Reshaping a nanobody against a PqqD family protein

The starting design was a nanobody of 114 residues, lying with its CDR2 along an exposed strand of the target, a PqqD family protein from unclassified Theionarchaea.

Target sequence: MRLFVVKTGGRTLRVRKEDFGCAILDRDLYVEGNETVYKVLELFSQGKTLEEAIHILAERENASPEEVRKDVLSLIKMFNDFGWFCEFTETEGE

Starting nanobody: DVQLQESGGGLVQAGGSLRLSCAASGSTSGIYSMGWWRQAPGKEREFVARIVGDVMILLADSVKGRFTISIDSAENTLALQMNRLKPEDTAVYYCFAVADRIYWGQGTQVTVSS

Co-folded model of the target and the binder:
Amino acid sequence: MRLFVVKTGGRTLRVRKEDFGCAILDRDLYVEGNETVYKVLELFSQGKTLEEAIHILAERENASPEEVRKDVLSLIKMFNDFGWFCEFTETEGE
Amino acid sequence: DVQLQESGGGLVQAGGSLRLSCAASGSTSGIYSMGWWRQAPGKEREFVARIVGDVMILLADSVKGRFTISIDSAENTLALQMNRLKPEDTAVYYCFAVADRIYWGQGTQVTVSS
């Protein structure tokens, strides 16, 4: 069973690979994410920047980086609702 | 212009199960997330569960493993299956939906007797 951690905003997300995607534990919150959620979190756990993750996913999925960027940014906005990865949206293009 | 109607609440013995439903009507095409909050007498309201499209499902730690949230796409109806109920689960359960704003139902009472 694959396990890793991702740190964001002073939190530590514990991520486990599942058949449907992943299970994530953030203190008092349990989250189940799909395959896309898993792939993005895995890349962040490996130290990839947002831009690096977008390009890697585009290459892996044989998709345009622009299309992947749109999807990933949408996912980041969903994550922001839970306090995850808010630092990405605050450091836009600096 | 979204209306939410909860149903399925009631009285149940500890250890029992209930299934709550929340039917959404009106301008529902913009809904991307639905879920449940609950509030017991004298307590602040508490997040229970939320589903975000086909992307994520979120559960409070206190209900993990006992409650399951799902959407019946054929009827546009949110469901909360509550198993192994405890007296501590006694509360008014409110359905919510997120679209252009957050919409709330009027709540349904769940009472778990010991």

Residues are numbered sequentially along each chain, without an antibody numbering scheme. All the structures and outcomes here were computed, by predicting each complex and assessing its interface, and none was measured.

The binder's Val55, Ile57, Leu59 and Asp61 paired backbone to backbone with the target's Asn34, Glu32, Tyr30 and Asp28, respectively. Binder side chains at 52, 55, 56 and 58 covered a hydrophobic patch formed by that strand and a neighbouring helix, while the binder's Arg50 made a salt bridge to Asp81 on the helix. In the framework, Phe47 rested on target Leu29 and Lys64 on target Tyr30.

Each round made a few swaps in the binder and compared the result with the baseline, the best design up to that point.

Round one tried Ile57Met/Leu58Pro. Ile57 had paired with the target's Glu32, and Leu58 had lain against its Leu29, Val31 and Phe82. The modelled interface deteriorated sharply, and the nanobody could no longer be placed reliably. Proline lacks a backbone NH and fits poorly in strands, so it was the likelier culprit.

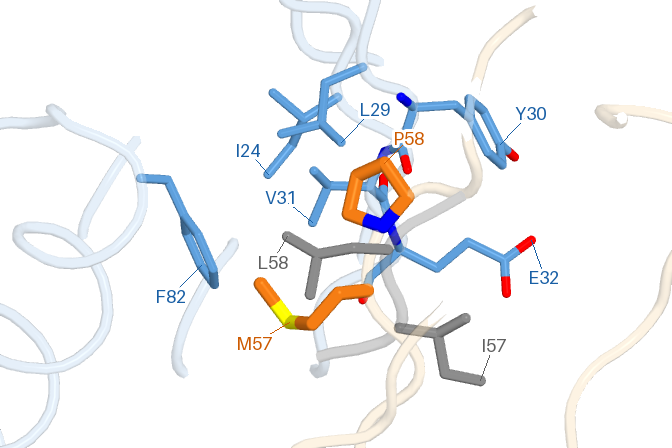
Ile57Met/Leu58Pro overlaid on the earlier pose near Leu29, Val31, Glu32 and Phe82, with old side chains gray, new ones orange and target residues blue. These views use one predicted model apiece and draw its polar contacts as dashes; the text counts only contacts that most of the models share.

Round two made Val55Thr/Leu59Asn. Beyond their backbone bonds, Val55 had touched the target's Met78 and Leu59 its Tyr30. Computed binding fell steeply, with no dependable pose. Both swaps put polar groups where hydrocarbon had met the target, which may have made those surfaces costlier to bury.

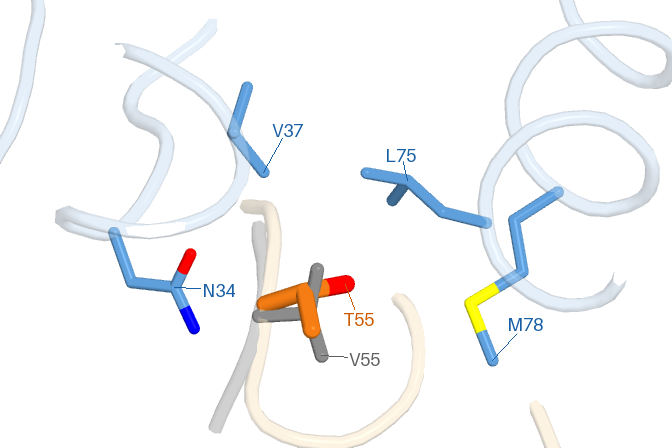
Val55Thr beside the target's Asn34, Val37, Leu75 and Met78.

Round three, Asp54His/Val55Leu/Leu59Tyr, revisited those positions and added Asp54, which had a backbone hydrogen bond with target Asn34. This variant was predicted to bind more weakly. His54 only grazed Asn34, Leu55 reached the target's Val37 as well as Met78, and Tyr59 kept its hold on Tyr30. The binder's Val52 gained Phe82, but its Met56 lost Met78, so the extra bulk may have disturbed existing packing.

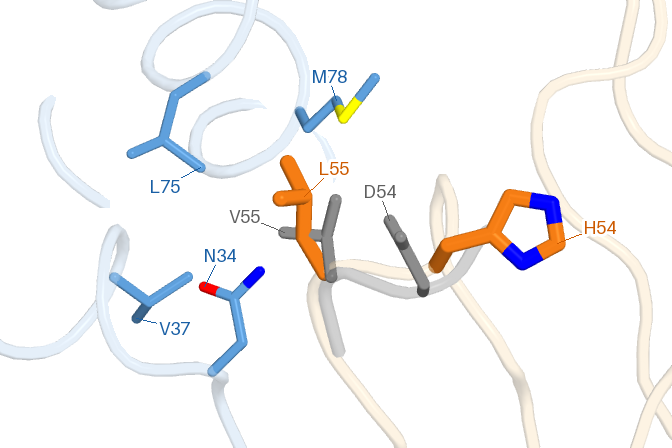
Val55Leu and Asp54His near the target's Asn34, Val37 and Met78.

In round four, Val55Thr/Leu58Tyr altered the side chains facing target Met78 and the cluster of Leu29, Val31 and Phe82. Computed binding dropped a long way, and the pose became uncertain. Threonine's polarity or tyrosine's bulk could each have been responsible.

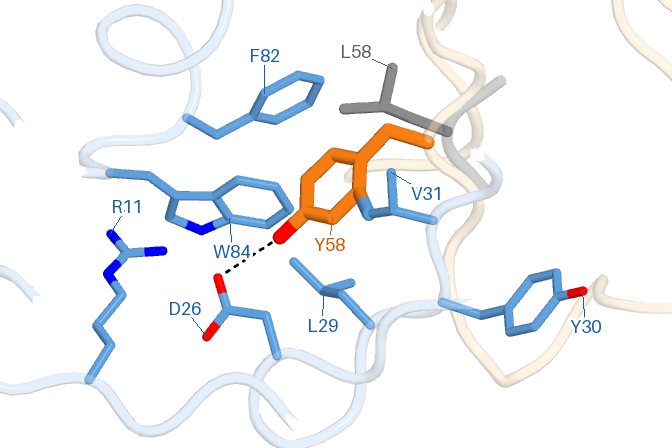
Leu58Tyr among the target's Leu29, Val31, Phe82 and Trp84.

Round five tested Val52Ile/Val55Ser, replacing two valines that had both leaned on the target's Met78. The modelled interface deteriorated badly, leaving no trustworthy arrangement. Serine is small, polar and less suited to strands than valine, and perhaps left the methionine poorly covered.

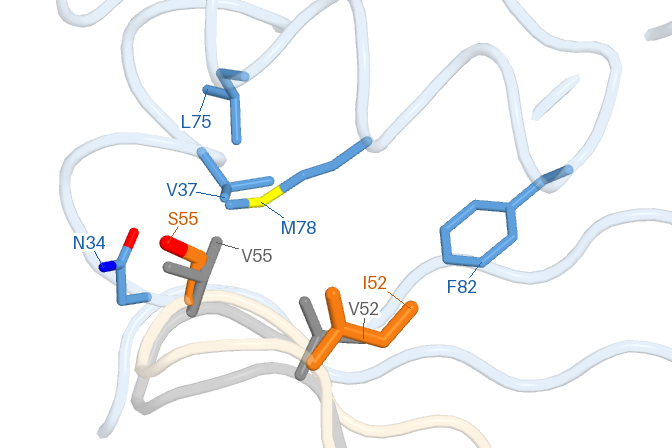
Val55Ser and Val52Ile near the target's Asn34, Met78 and Phe82.

Round six changed the same valines on Met78 with Val52Ile/Val55Ile. The modelled interface improved, and this became the baseline. Ile52 now lay against target Phe82, while Ile55 kept both Met78 and the backbone bond to Asn34. Only position 55 differed from round five, so isoleucine clearly outperformed serine there, probably by offering a branched, nonpolar surface. The gain over the start could have come from either swap.

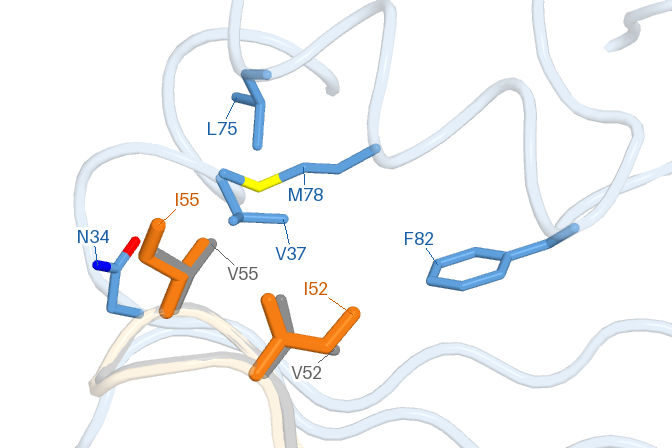
Val55Ile and Val52Ile beside the target's Asn34, Met78 and Phe82.

Round seven brought Tyr32Arg/Ile52Tyr/Ile55Val. The binder's Tyr32, in CDR1, had no lasting contact, Ile52 had touched target Phe82, and Ile55 target Met78. Computed binding went up, and all three swaps were carried forward. Tyr52 spread across Met78, Asp81 and Phe82 and hydrogen-bonded to Asp81. Arg32 stayed clear of the target, Val55 kept the contacts of Ile55, and the binder's Phe47 slipped off Leu29. Tyrosine seemed the likeliest contributor, since a ring tipped with a hydroxyl suits a greasy surface bordered by an acid.

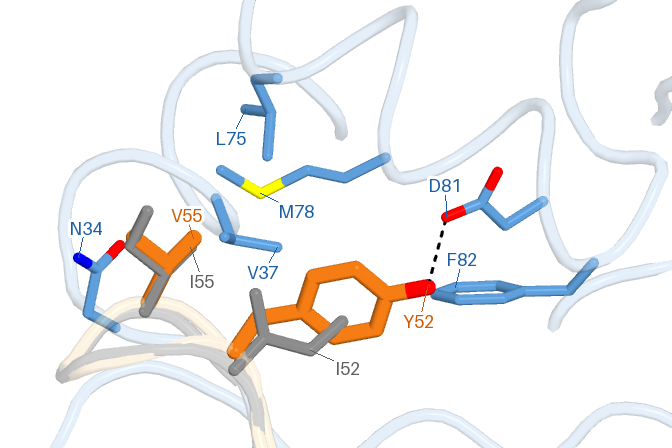
Ile55Val and Ile52Tyr with the target's Met78, Asp81 and Phe82.

Round eight was Val55Ile/Ile102Thr. Val55 had been holding target Asn34 and Met78, whereas Ile102, in CDR3, had no consistent partner. The result was predicted to bind more tightly and took over as the baseline. Ile55 had the same partners as valine, and Thr102 remained off the interface. An extra methylene may have fitted more snugly against Met78, although an indirect effect of Thr102 could not be excluded.

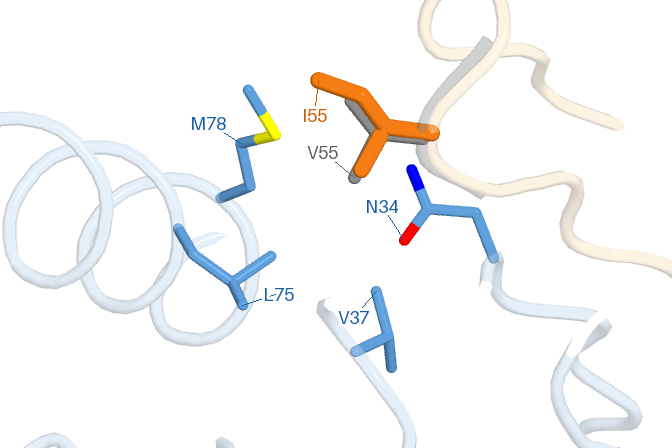
Val55Ile next to the target's Asn34, Val37, Leu75 and Met78.

Round nine introduced Arg50Gln/Met56Tyr. Arg50 had formed the salt bridge to target Asp81, and Met56 by now nestled among the target's Val31, Val37, Met78, Phe79 and Phe82. Computed binding plunged, and no convincing pose emerged. Glutamine has no charge to offer the aspartate, and a rigid ring may not have fitted where flexible methionine did.

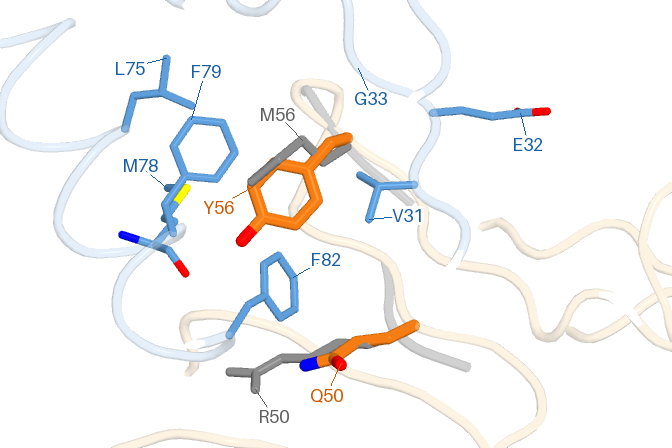
Met56Tyr and Arg50Gln, shown with the target's Val31, Met78, Phe79 and Phe82.

In round ten, Tyr52Leu/Leu59Gln replaced the tyrosine spanning target Met78, Asp81 and Phe82 and the leucine on target Tyr30. The design was predicted to bind far more weakly. Gln59 preserved the contacts with Tyr30, but Leu52 retained only Phe82. Losing the hydrogen bond and the cover over Met78 was the most visible explanation.

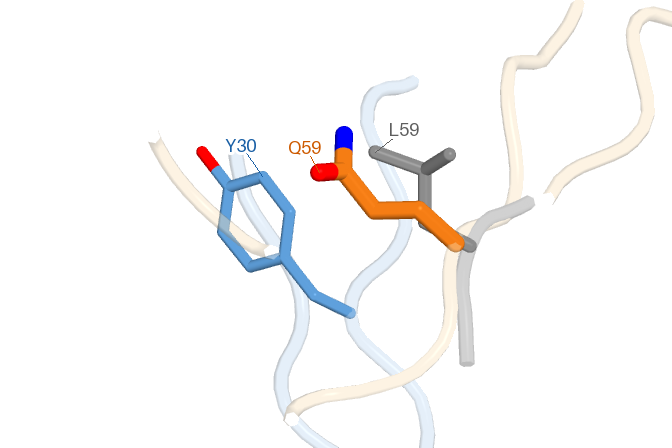
Leu59Gln against the target's Tyr30.

Round eleven applied Ile57Val/Leu58Val. Ile57 had both paired with and rested on target Glu32, and Leu58 had sat against Leu29, Val31 and Phe82. Computed binding was essentially unchanged, and the baseline stayed. Val57 kept the backbone bond but not the packing, Val58 kept leucine's partners, and the binder's Met56 lost Val37. Valine's liking for strands may have offset its smaller size.

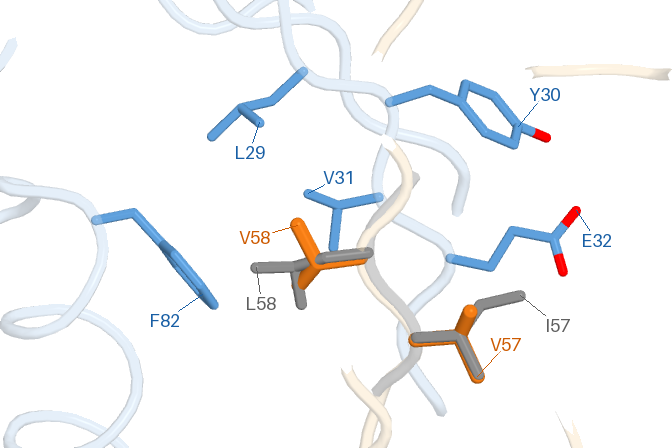
Leu58Val and Ile57Val along the target's Leu29, Val31, Glu32 and Phe82.

Round twelve, Arg50Tyr/Leu58Phe, changed the partner of target Asp81 and that same leucine. The modelled interface deteriorated severely. Phe58 still met Leu29, Val31 and Phe82, but Tyr50 found no stable contact and Tyr52 lost its hydrogen bond. The binder's Arg32 took up a salt bridge with Asp81, and its Met56 reached Trp84. These shifts suggested a rearrangement whose new contacts did not repay the losses.

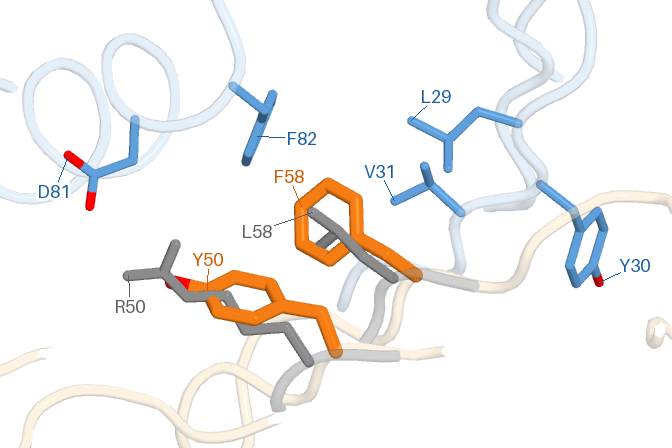
Leu58Phe and Arg50Tyr near the target's Leu29, Val31, Asp81 and Phe82.

Round thirteen made Tyr52Val/Asp54Pro. Tyr52 had been bonded to target Asp81 and packed against Met78 and Phe82, while Asp54 now only brushed Asn34. Computed binding went down heavily. Val52 touched Met78 alone, and Pro54 stayed as marginal as the aspartate. The missing tyrosine probably mattered, though proline could also have strained the loop.

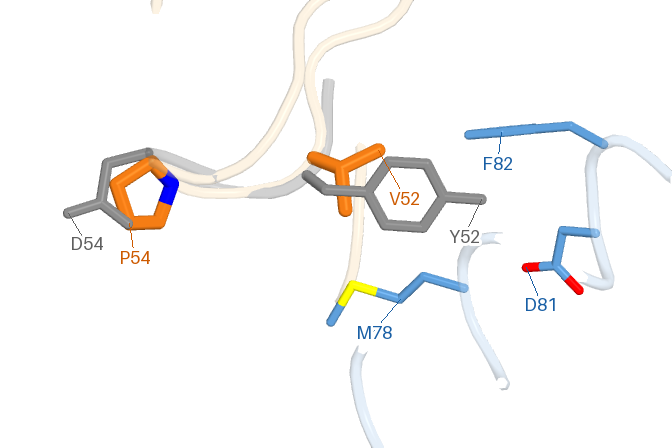
Tyr52Val and Asp54Pro with the target's Met78, Asp81 and Phe82.

Round fourteen combined Met56Asn/Ile57Asn/Leu59Phe, covering the methionine in the hydrophobic patch and the partners of target Glu32 and Tyr30. Much weaker binding was predicted, without a settled pose. Asparagine is short, polar and a poor strand former, so it plausibly undermined both the packing and the backbone pairing.

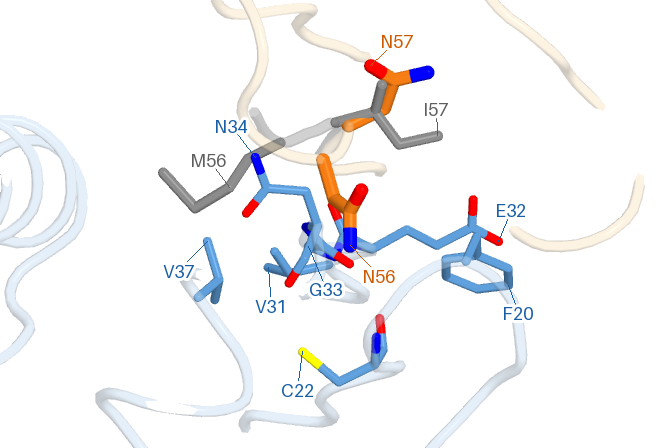
Met56Asn and Ile57Asn overlaid on the earlier pose near the target's Val31, Glu32 and Val37.

Round fifteen tried Met56Trp/Ile57Thr/Leu58Tyr. Met56 and Leu58 had shared the target's Val31 and Phe82, with Ile57 between them facing Glu32. The modelled interface deteriorated drastically, and the docking was unreliable. Two large rings on the same face of the strand may have crowded the patch.

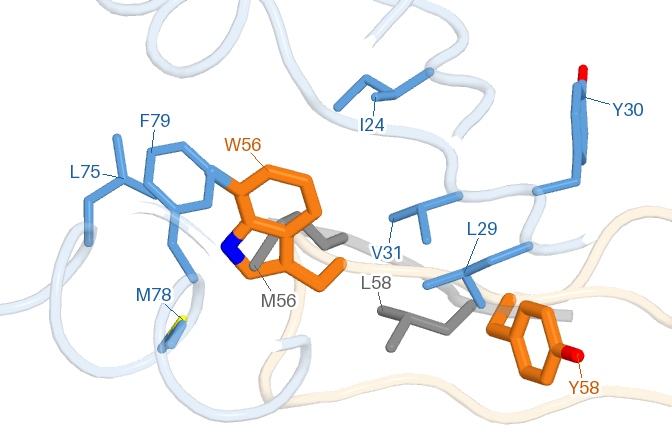
Met56Trp and Leu58Tyr among the target's Leu29, Val31, Met78 and Phe79.

In round sixteen, Ile55Glu/Ile57Leu/Leu58Lys replaced the residues resting on target Met78, on Glu32, and on Leu29, Val31 and Phe82. Computed binding sank far below the baseline. Glu55 and Leu57 kept the earlier contacts, but Lys58 and the binder's Met56 both lost Val31, and its Asp61 let go of Asp28. Charges on a nonpolar surface likely loosened the pairing.

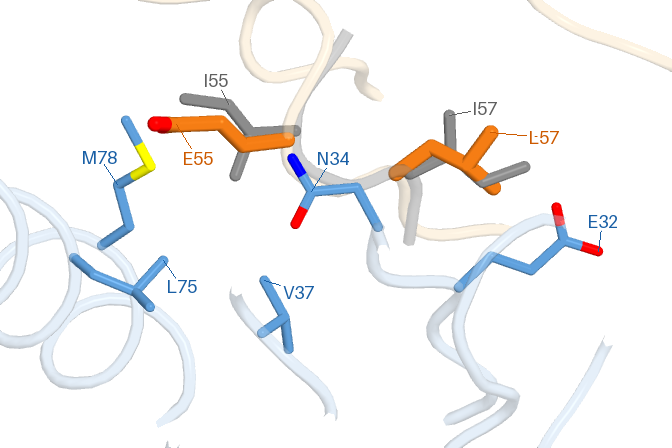
Ile55Glu and Ile57Leu beside the target's Glu32, Asn34 and Met78.

Round seventeen tested Ile55Val/Leu58Ile, at the position over target Met78 and the one over Leu29, Val31 and Phe82. The variant was predicted to bind more weakly. Both new residues kept their predecessors' partners, though the binder's Met56 lost Val37. That loss had also occurred in round eleven, so the contacts did not explain the decline. It did agree with round eight's hint that isoleucine suited position 55.

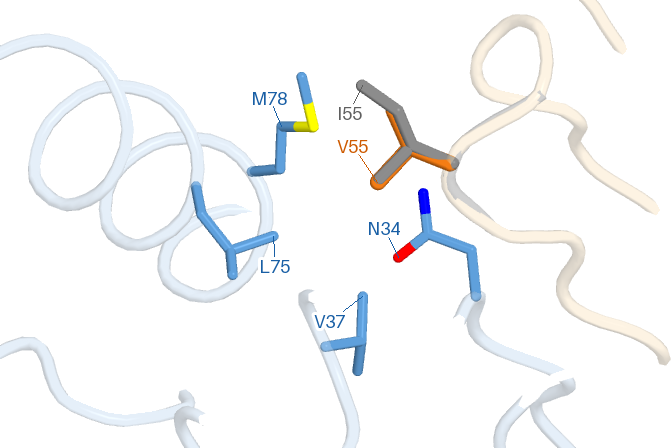
Ile55Val near the target's Asn34, Val37, Leu75 and Met78.

Round eighteen made Arg50Leu/Ile57Thr/Leu58Tyr, changing the residues that had engaged target Asp81, Glu32 and the cluster around Val31. Computed binding fell dramatically, and the nanobody's position was left in doubt. Leucine cannot form the salt bridge, and tyrosine may again have been too large at 58.

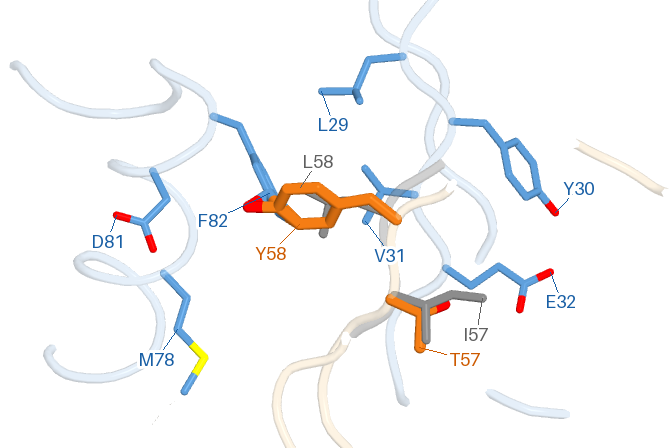
Leu58Tyr and Ile57Thr with the target's Leu29, Val31, Glu32 and Phe82.

Round nineteen was Tyr52Glu/Asp54Gly/Leu58Val. Tyr52 had bonded to target Asp81, Asp54 had skimmed Asn34, and Leu58 had covered Leu29, Val31 and Phe82. The modelled interface deteriorated greatly. Gly54 made a backbone hydrogen bond with Asn34 and Val58 kept its packing, but Glu52 brought a negative charge close to Asp81. Since Val58 had been tolerated earlier, repulsion and the loss of the ring were the likelier causes.

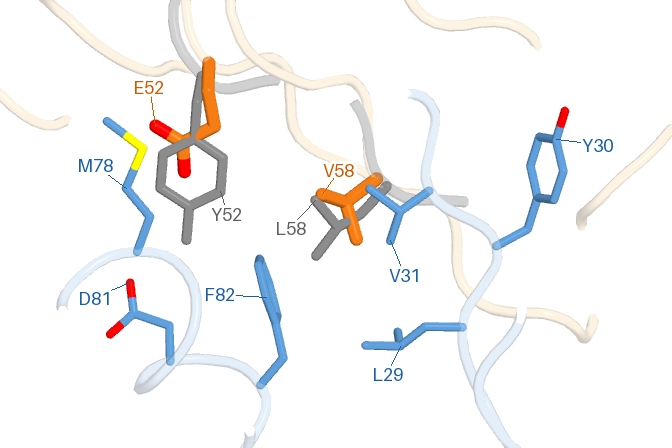
Leu58Val and Tyr52Glu near the target's Val31, Met78, Asp81 and Phe82.

The best design overall was the one from round eight, carrying Tyr32Arg/Val52Tyr/Val55Ile/Ile102Thr relative to the start. It was predicted to bind far more tightly than the starting nanobody, in a confidently modelled pose with Phe47 once more on target Leu29.

Final nanobody: DVQLQESGGGLVQAGGSLRLSCAASGSTSGIRSMGWWRQAPGKEREFVARIYGDIMILLADSVKGRFTISIDSAENTLALQMNRLKPEDTAVYYCFAVADRTYWGQGTQVTVSS

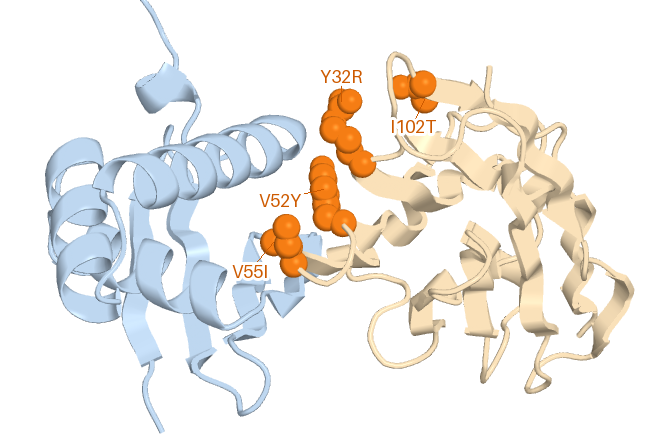
The whole final complex, with the target pale blue, the binder pale orange and side chains differing from the start as orange spheres.

For this target, the predictions favored a binder strand that paired with the backbone from Asp28 to Asn34 and laid nonpolar side chains against the adjoining helix. They favored isoleucine at binder position 55 over Met78, flexible methionine at 56 within the hydrophobic patch, and leucine at 58 against Leu29, Val31 and Phe82. Valines at 57 and 58 were tolerated together, and nothing tried at 59 displaced leucine from target Tyr30. Around target Asp81, they favored arginine at 50 for the salt bridge and tyrosine at 52 for a hydrogen bond combined with packing.

Because swaps always came in groups, the warnings are inferences. The predictions argued against polar or charged side chains at binder position 55, aromatic rings at 56 or 58, proline or lysine at 58, giving up Arg50, and placing an acid at 52 beside the target's Asp81.